# Designing an antibody Fv against mouse RNA-binding protein 12B-A

Target sequence, from mouse RNA-binding protein 12B-A (Rbm12b1): FYVHLKNLSLNTNKRDLRNLFRDTDLTNDQIKFVYKDERRTRYAFVMFKNQKDYNTALGLHKTVLQYRPVLIDPVSR

Starting Fv, with heavy and light chains each numbered sequentially: VH: QVQLVQSGAEVKKPGASVKVSCKGSGYTFTDYYMHWVRQAPGQRLEWIGEINPYSGDTKYNQKFKGRVTLTVDISASTAYMELSSLRSEDTAVYYCARDEGYYYAFDIWGQGTLVTVSS VL: DVVMTQSPLSLPVTPGEPASISCRSSQSLVYSDDYTYLSWYLQKPGQSPQLLIYKVSNRDSGVPDRFSGSGSGTDFTLKISRVEAEDVGVYYCMQGTHWPYTFGQGTKVEIK

Backbone model:
Amino acid sequence: FYVHLKNLSLNTNKRDLRNLFRDTDLTNDQIKFVYKDERRTRYAFVMFKNQKDYNTALGLHKTVLQYRPVLIDPVSR
Amino acid sequence: QVQLVQSGAEVKKPGASVKVSCKGSGYTFTDYYMHWVRQAPGQRLEWIGEINPYSGDTKYNQKFKGRVTLTVDISASTAYMELSSLRSEDTAVYYCARDEGYYYAFDIWGQGTLVTVSS
Amino acid sequence: DVVMTQSPLSLPVTPGEPASISCRSSQSLVYSDDYTYLSWYLQKPGQSPQLLIYKVSNRDSGVPDRFSGSGSGTDFTLKISRVEAEDVGVYYCMQGTHWPYTFGQGTKVEIK
Repeated sequence: FYVHLKNLSLNTNKRDLRNLFRDTDLTNDQIKFVYKDERRTRYAFVMFKNQKDYNTALGLHKTVLQYRPVLIDPVSR
Repeated sequence: QVQLVQSGAEVKKPGASVKVSCKGSGYTFTDYYMHWVRQAPGQRLEWIGEINPYSGDTKYNQKFKGRVTLTVDISASTAYMELSSLRSEDTAVYYCARDEGYYYAFDIWGQGTLVTVSS
Repeated sequence: DVVMTQSPLSLPVTPGEPASISCRSSQSLVYSDDYTYLSWYLQKPGQSPQLLIYKVSNRDSGVPDRFSGSGSGTDFTLKISRVEAEDVGVYYCMQGTHWPYTFGQGTKVEIK
């Protein structure tokens, strides 16, 4: 179960995302920030191990994190 | 009200160095890559490099690597470009430009800083 | 380095008439994420550049809808449907797909 996070602050780290998703069972190895040419982007992928956590995460769509509404979209394989 | 305000014009002799400042206001300074671009008289725009103000990580156009240093002062919301071993062909207007980060395009530009290198 | 080639380099226009500027890259500008990072800028006389179009065809905020961008791969076009006097200046394309980022030569648009 993957979600695509968009519009992240460049300052966002894995601890910030674990706190955003604090109602889920999320660990650092489930979070992957996206890079272009070794340059941090505003994108990340997060894997959830079950449907409950995945649905919880999708429900946080547009939650403000570091002054930016985080966009949370399902990933189609 | 997002602005990038650059330091004033400079006149330098060959072999000297110049340091141009770029102060950002109206936005979270560390949340956007800062780029430097120059334009010699009558010439096209030329990308010099970029800096991540949060991490300090830099990437330079190979043409300038070894002569250019990009830095930031986060507490002052100010980026700096230092160019050393100046030559007459370095005479140009130097711009700072903010990168939105999604589009790899420069949405806000400073007013430019003329650097003149003459003997 | 990716070479960006604009044509024409000089474009005299009559106000109210359309204008078209071509930009060609020496390599495909499609990145591995399927996005094409091609942008257009206008530098009005005595001013710094201003963003018009990003990702081929998206107008930046506040840019009039008479400006439109199109193209794919290596061939791109900026069109102005009805040129106004305030549109004079030098237009540049830029690619952000490949490091280092590179600009075209510029197209000077002026009233004839």

Every structure and binding effect described here is predicted by computer, and none is measured in a laboratory.

## Heavy CDR3 and light CDR1

Does combining heavy Tyr104Asp, light Asp33Glu and light Asp34Gly damage predicted binding? It does, slightly, so the starting design remains the reference, the best design so far.

Heavy Tyr104 rests against target Lys36 and Arg39, whereas aspartate forms salt bridges with both. The charges match, but the ring's packing goes, as does the hydrogen bond from heavy His35 to target Arg39. Neither light position holds a lasting target contact before or after. The small loss cannot be assigned to any one edit.

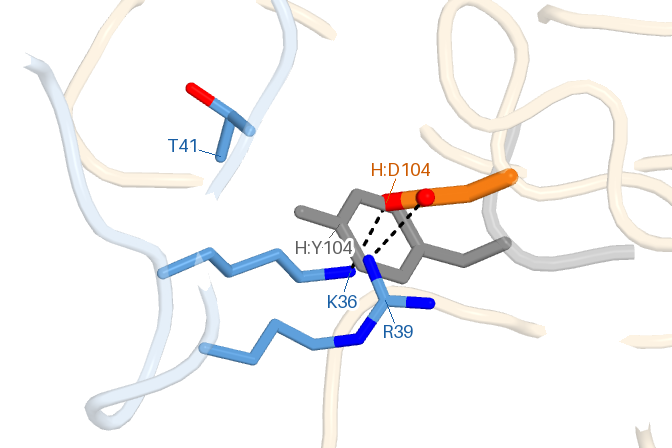
Heavy Tyr104Asp is shown with the old side chain in gray, the new one in orange, and target Lys36, Arg39 and Thr41 in blue. Throughout, dashed lines are the polar contacts of just the one model drawn; the text goes by what most predictions agree on, which may be fewer bonds.

Would ordering heavy Tyr104Leu with light Asp33Glu and Asp34Gly give a better predicted binder than the reference? No, a worse one.

The variant has no reliable bound arrangement, so its contacts are unknown. Its light edits match the previous variant's, which points to heavy position 104 for the difference. Nonpolar leucine plausibly suits target Lys36 and Arg39 less well than either an aromatic ring or a negative charge.

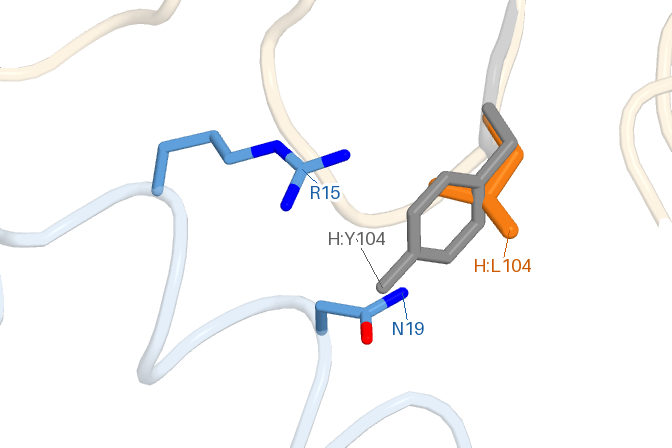
Heavy Tyr104Leu is shown with target Arg15 and Asn19, the old binder superimposed on the new pose.

True or false: would heavy Tyr104His with light Asp33Glu and Asp34Gly cost the binder some predicted binding? True, binding is expected to fall, and the reference stands.

Again, the binder cannot be placed with confidence. Histidine is aromatic but smaller than tyrosine and not acidic, so it may provide neither the original packing against target Lys36 and Arg39 nor aspartate's charge pairing.

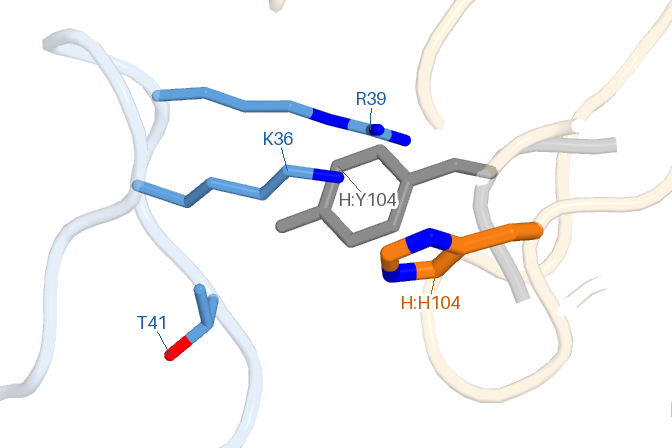
Heavy Tyr104His is shown with target Lys36, Arg39 and Thr41.

In which direction does light Tyr35Asn push computed binding? Downward, so the edit is set aside.

Neither side chain touches the target consistently here. Elsewhere, heavy Tyr33 gains packing against target Arg40, and heavy Glu100 gains a salt bridge to target Arg42. Heavy Tyr102 trades packing against target Asn7 for a hydrogen bond to target Tyr43. These shifts do not explain the decline.

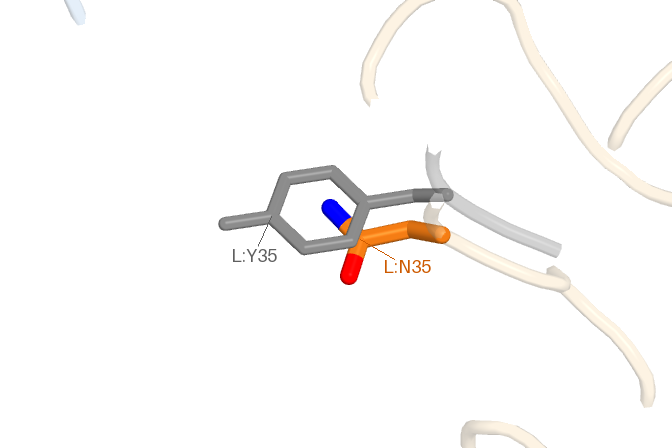
Light Tyr35Asn is shown, with no target residue near enough to draw.

## The CDR2 and CDR3 loops and their surroundings

Would dropping the variant with heavy Asp57Tyr, heavy Tyr104Asp and light Lys55Gly from the panel mean missing a better binder? Yes, it is predicted to bind better, and it becomes the reference.

Heavy Asp57 has no lasting target contact, but tyrosine lies against target Glu38 and Arg39. Heavy Asp104 again replaces ring packing with salt bridges to target Lys36 and Arg39, and heavy His35 again loses its hydrogen bond. Light position 55 stays out of steady contact. New hydrogen bonds join heavy Tyr102 to target Asn7, light Tyr31 to target Asp37, and light Tyr35 to target Tyr43.

A ring at heavy 57 may help by covering the carbon stems of long charged side chains, though the three edits share the credit.

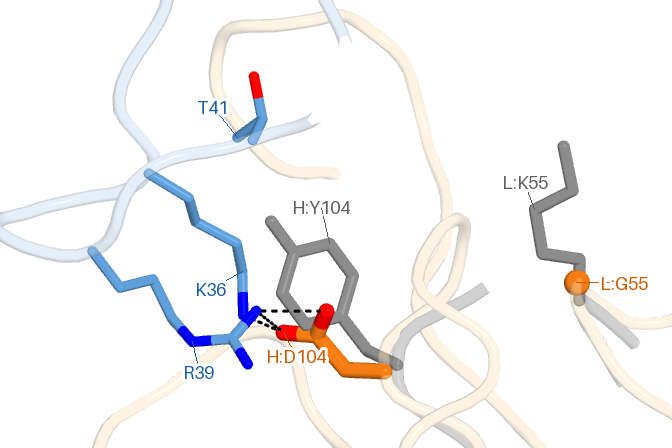
Heavy Tyr104Asp and light Lys55Gly are shown with target Lys36, Arg39 and Thr41.

Does light Trp99Tyr damage binding to the target? It doesn't; modelled binding is stable, and the reference is unchanged.

The tryptophan has no consistent target contact in this reference, and tyrosine only grazes target Asp37 and Arg39. Exchanging these rings seems to matter little in this setting.

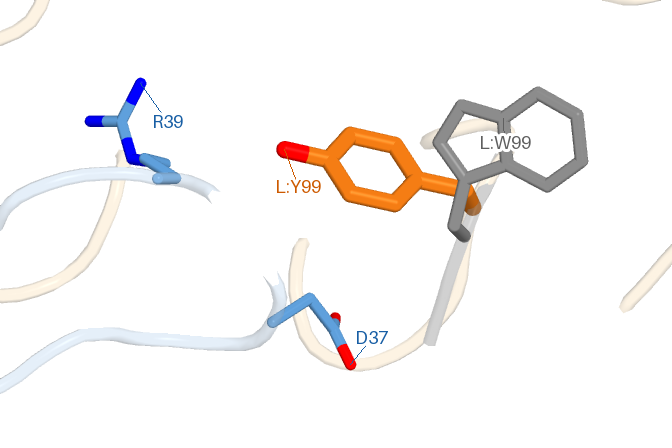
Light Trp99Tyr is shown with target Asp37 and Arg39.

Would ordering heavy Gly56Ser with light Ser39Asn give a better binder than the reference? No, the prediction is a roughly equivalent one, so neither edit is kept.

Neither position engages the target before or after. Light Tyr101 gains a hydrogen bond to target Arg39 while light Tyr35 loses its bond to target Tyr43, changes that may offset each other.

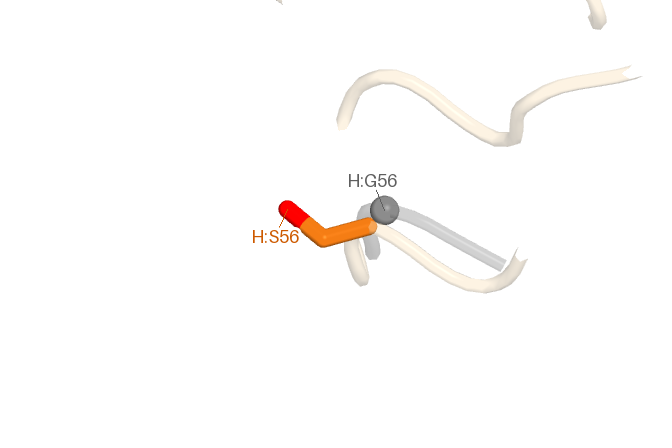
Heavy Gly56Ser is shown, with no target residue close enough to include.

## Heavy CDR1, heavy CDR2 and the light loops

True or false: would heavy Thr28Tyr cost the binder some of its binding? False; predicted binding is retained at about the same level, and the reference stays.

Threonine only brushes target Tyr67, while the larger tyrosine settles against it. Light Trp99 gains a hydrogen bond to target Asp37, and light Tyr35 loses its bond to target Tyr43. The added ring contact brings no clear net benefit.

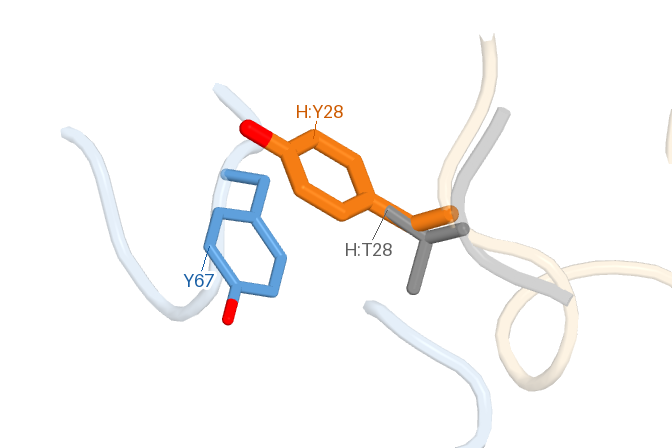
Heavy Thr28Tyr is shown with target Tyr67.

In which direction do heavy Tyr54Ser and Tyr57Trp together push predicted binding? Upward, and this variant becomes the reference.

Heavy Tyr54 leans on target Asn11, whereas the small serine just skims target Leu10 and Asn11. At heavy 57, tryptophan keeps tyrosine's partners, target Glu38 and Arg39. Its broader ring may cover them better, or serine may ease the loop's fit, but neither edit is tested alone.

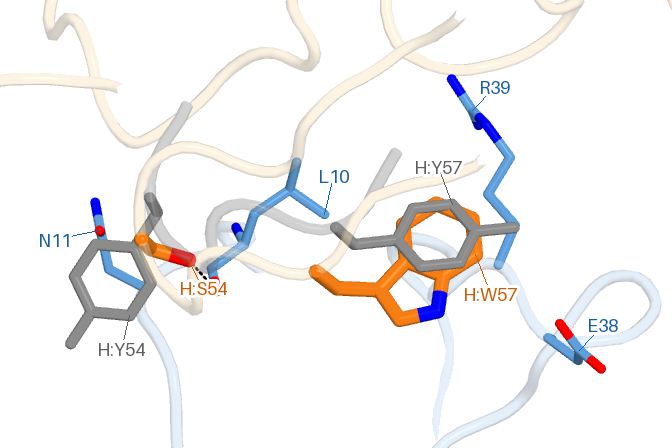
Heavy Tyr57Trp and Tyr54Ser are shown with target Leu10, Asn11, Glu38 and Arg39.

Would dropping the variant with heavy Trp57Tyr, light Tyr35Asn and light Asp60Phe mean missing a better binder? No, it is expected to bind about the same, and the reference holds.

Either ring at heavy 57 rests against target Glu38 and Arg39. Light Asn35 lacks tyrosine's hydrogen bond to target Tyr43, and light position 60 has no steady contact either way. Heavy Ser54 gains a hydrogen bond to target Asn11, while light Trp99 loses the packing it has in this reference against target Asp37 and Arg39. Since light Tyr35Asn alone harms the starting design, its cost may depend on context or be masked here.

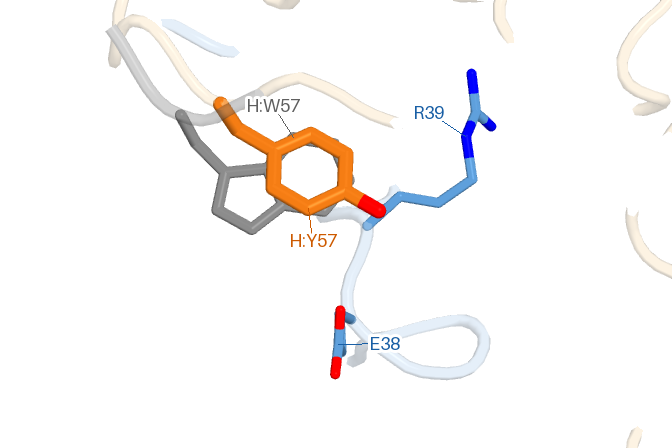
Heavy Trp57Tyr is shown with target Glu38 and Arg39.

Does combining heavy Tyr33Asp, heavy Trp57Lys and light Tyr31Asn damage binding? It does; predicted binding suffers greatly, and none of the edits is kept.

In the reference, heavy Tyr33 lies against target Leu10 and Arg39 and hydrogen-bonds to the backbone of target Arg40. Heavy Trp57 covers target Glu38 and Arg39. Light Tyr31 rests against target Lys36 and Asp37, hydrogen-bonding to the latter's side chain and backbone. The variant has no dependable placement on the target. Losing three rings probably removes too much fitted surface, although their separate costs are unknown.

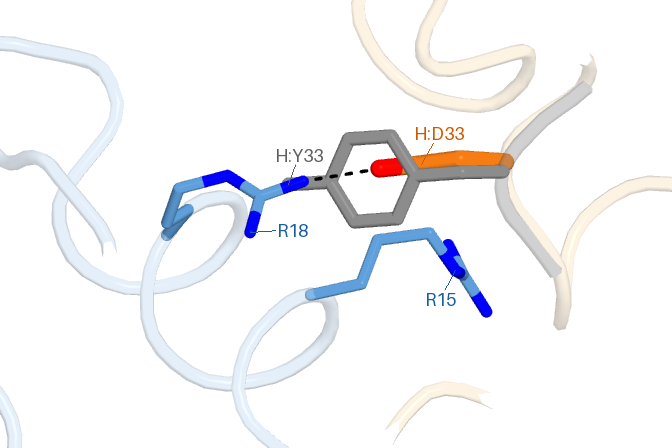
Heavy Tyr33Asp is shown with target Arg15 and Arg18, the old binder superimposed on the new pose.

## Heavy CDR1 and the CDR3 loops

Would ordering heavy Thr28Glu give a better predicted binder than the reference? No, about an equal one, so the reference remains.

Threonine grazes target Asn11 and Tyr67, and the longer glutamate lies against that tyrosine without forming a salt bridge. Heavy Lys59 gains a salt bridge to target Glu38, while heavy Tyr102 loses packing against target Tyr43. The gains and the loss may cancel.

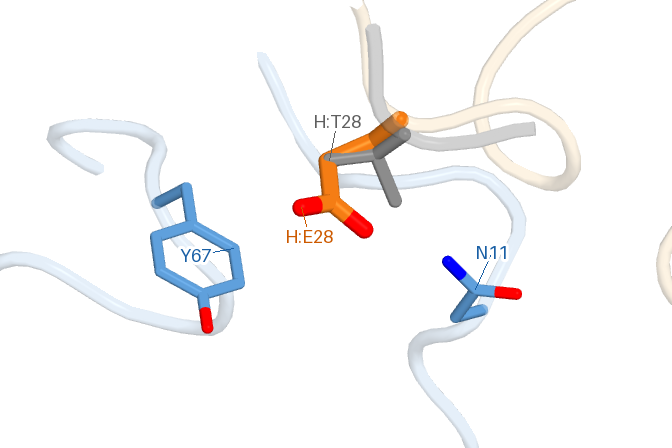
Heavy Thr28Glu is shown with target Asn11 and Tyr67.

True or false: would heavy Thr28Glu with light Trp99Tyr cost the binder some of its binding? False; it gains predicted binding, and both edits enter the reference.

Heavy Glu28 again turns a faint touch on target Tyr67 into packing. Light Trp99 sits against target Asp37, Glu38 and Arg39, whereas the smaller tyrosine only brushes target Asp37 and Arg39. Each edit is about neutral alone, though light Trp99Tyr is tested alone only on an earlier reference. The benefit therefore appears to depend on the pairing or the background, and the contacts do not explain it.

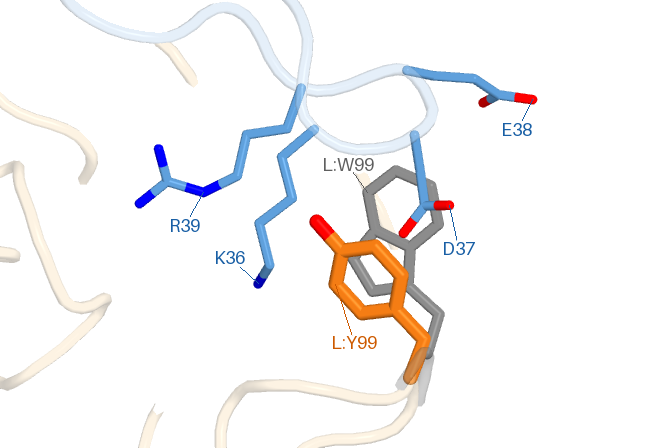
Light Trp99Tyr is shown with target Lys36, Asp37, Glu38 and Arg39.

In which direction do heavy Tyr32Pro and Tyr102Leu push computed binding? Steeply downward, so the reference stands.

Heavy Tyr32 hydrogen-bonds to target Arg68, while proline merely skims target Arg42. Heavy Tyr102 hydrogen-bonds to the side chain and backbone of target Asn7 and fits against target Asn7, Arg42 and Tyr43. Leucine keeps only a faint touch on that tyrosine. Heavy Asp31 also loses its backbone hydrogen bond to target Arg42, and light Tyr35 loses its hold on target Tyr43.

Heavy Glu100 gains salt bridges to target Arg42 and Arg68 and a backbone hydrogen bond to the former, without rescuing the variant. Leucine's side chain cannot hydrogen-bond and proline may distort its loop, so either edit or both could be responsible.

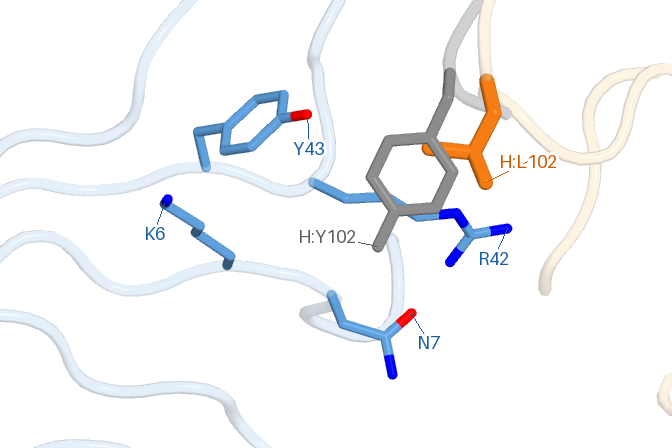
Heavy Tyr102Leu is shown with target Lys6, Asn7, Arg42 and Tyr43.

## The whole interface

The best design carries heavy Thr28Glu, Tyr54Ser, Asp57Trp and Tyr104Asp, with light Lys55Gly and Trp99Tyr. It is predicted to bind far better than the starting design, with moderate confidence in the modelled interface.

Its sequence: VH: QVQLVQSGAEVKKPGASVKVSCKGSGYEFTDYYMHWVRQAPGQRLEWIGEINPSSGWTKYNQKFKGRVTLTVDISASTAYMELSSLRSEDTAVYYCARDEGYYDAFDIWGQGTLVTVSS VL: DVVMTQSPLSLPVTPGEPASISCRSSQSLVYSDDYTYLSWYLQKPGQSPQLLIYGVSNRDSGVPDRFSGSGSGTDFTLKISRVEAEDVGVYYCMQGTHYPYTFGQGTKVEIK

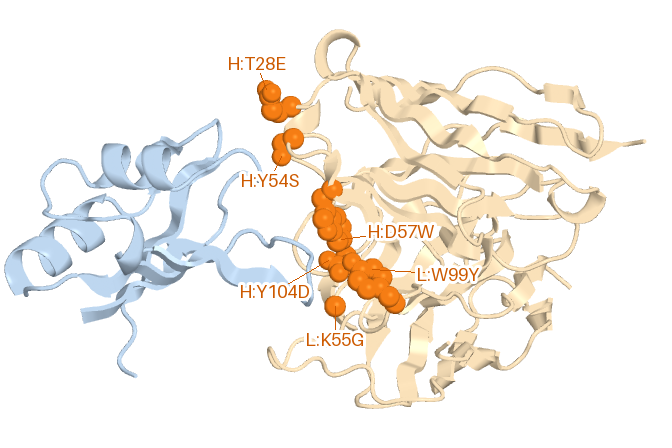
The whole final complex is shown with the target in pale blue, the binder in pale orange, and side chains that differ from the start as orange spheres.

The predictions favor acidic side chains facing the target's basic residues. Heavy Glu50, Asp99 and Asp104 pair with target Arg39, heavy Asp104 also reaches target Lys36, and heavy Asp31 pairs with target Arg42 and Arg68. Among these positions only heavy 104 is varied, and aspartate there accompanies a slight loss in one combination and a gain in another.

Around those charges, the predictions favor aromatic rings: tryptophan or tyrosine at heavy 57 against target Glu38 and Arg39, and tyrosines at heavy 32, 33 and 102 and light 31 and 35 for packing and hydrogen bonds. Light Tyr37 and the backbone of light Gly96 also hold target Lys36. Heavy Glu28 and light Tyr99 are favored together.

The changes to avoid, on these predictions, are leucine or histidine at heavy 104 and the replacement of several contacting rings with nonaromatic side chains, even when new salt bridges appear elsewhere.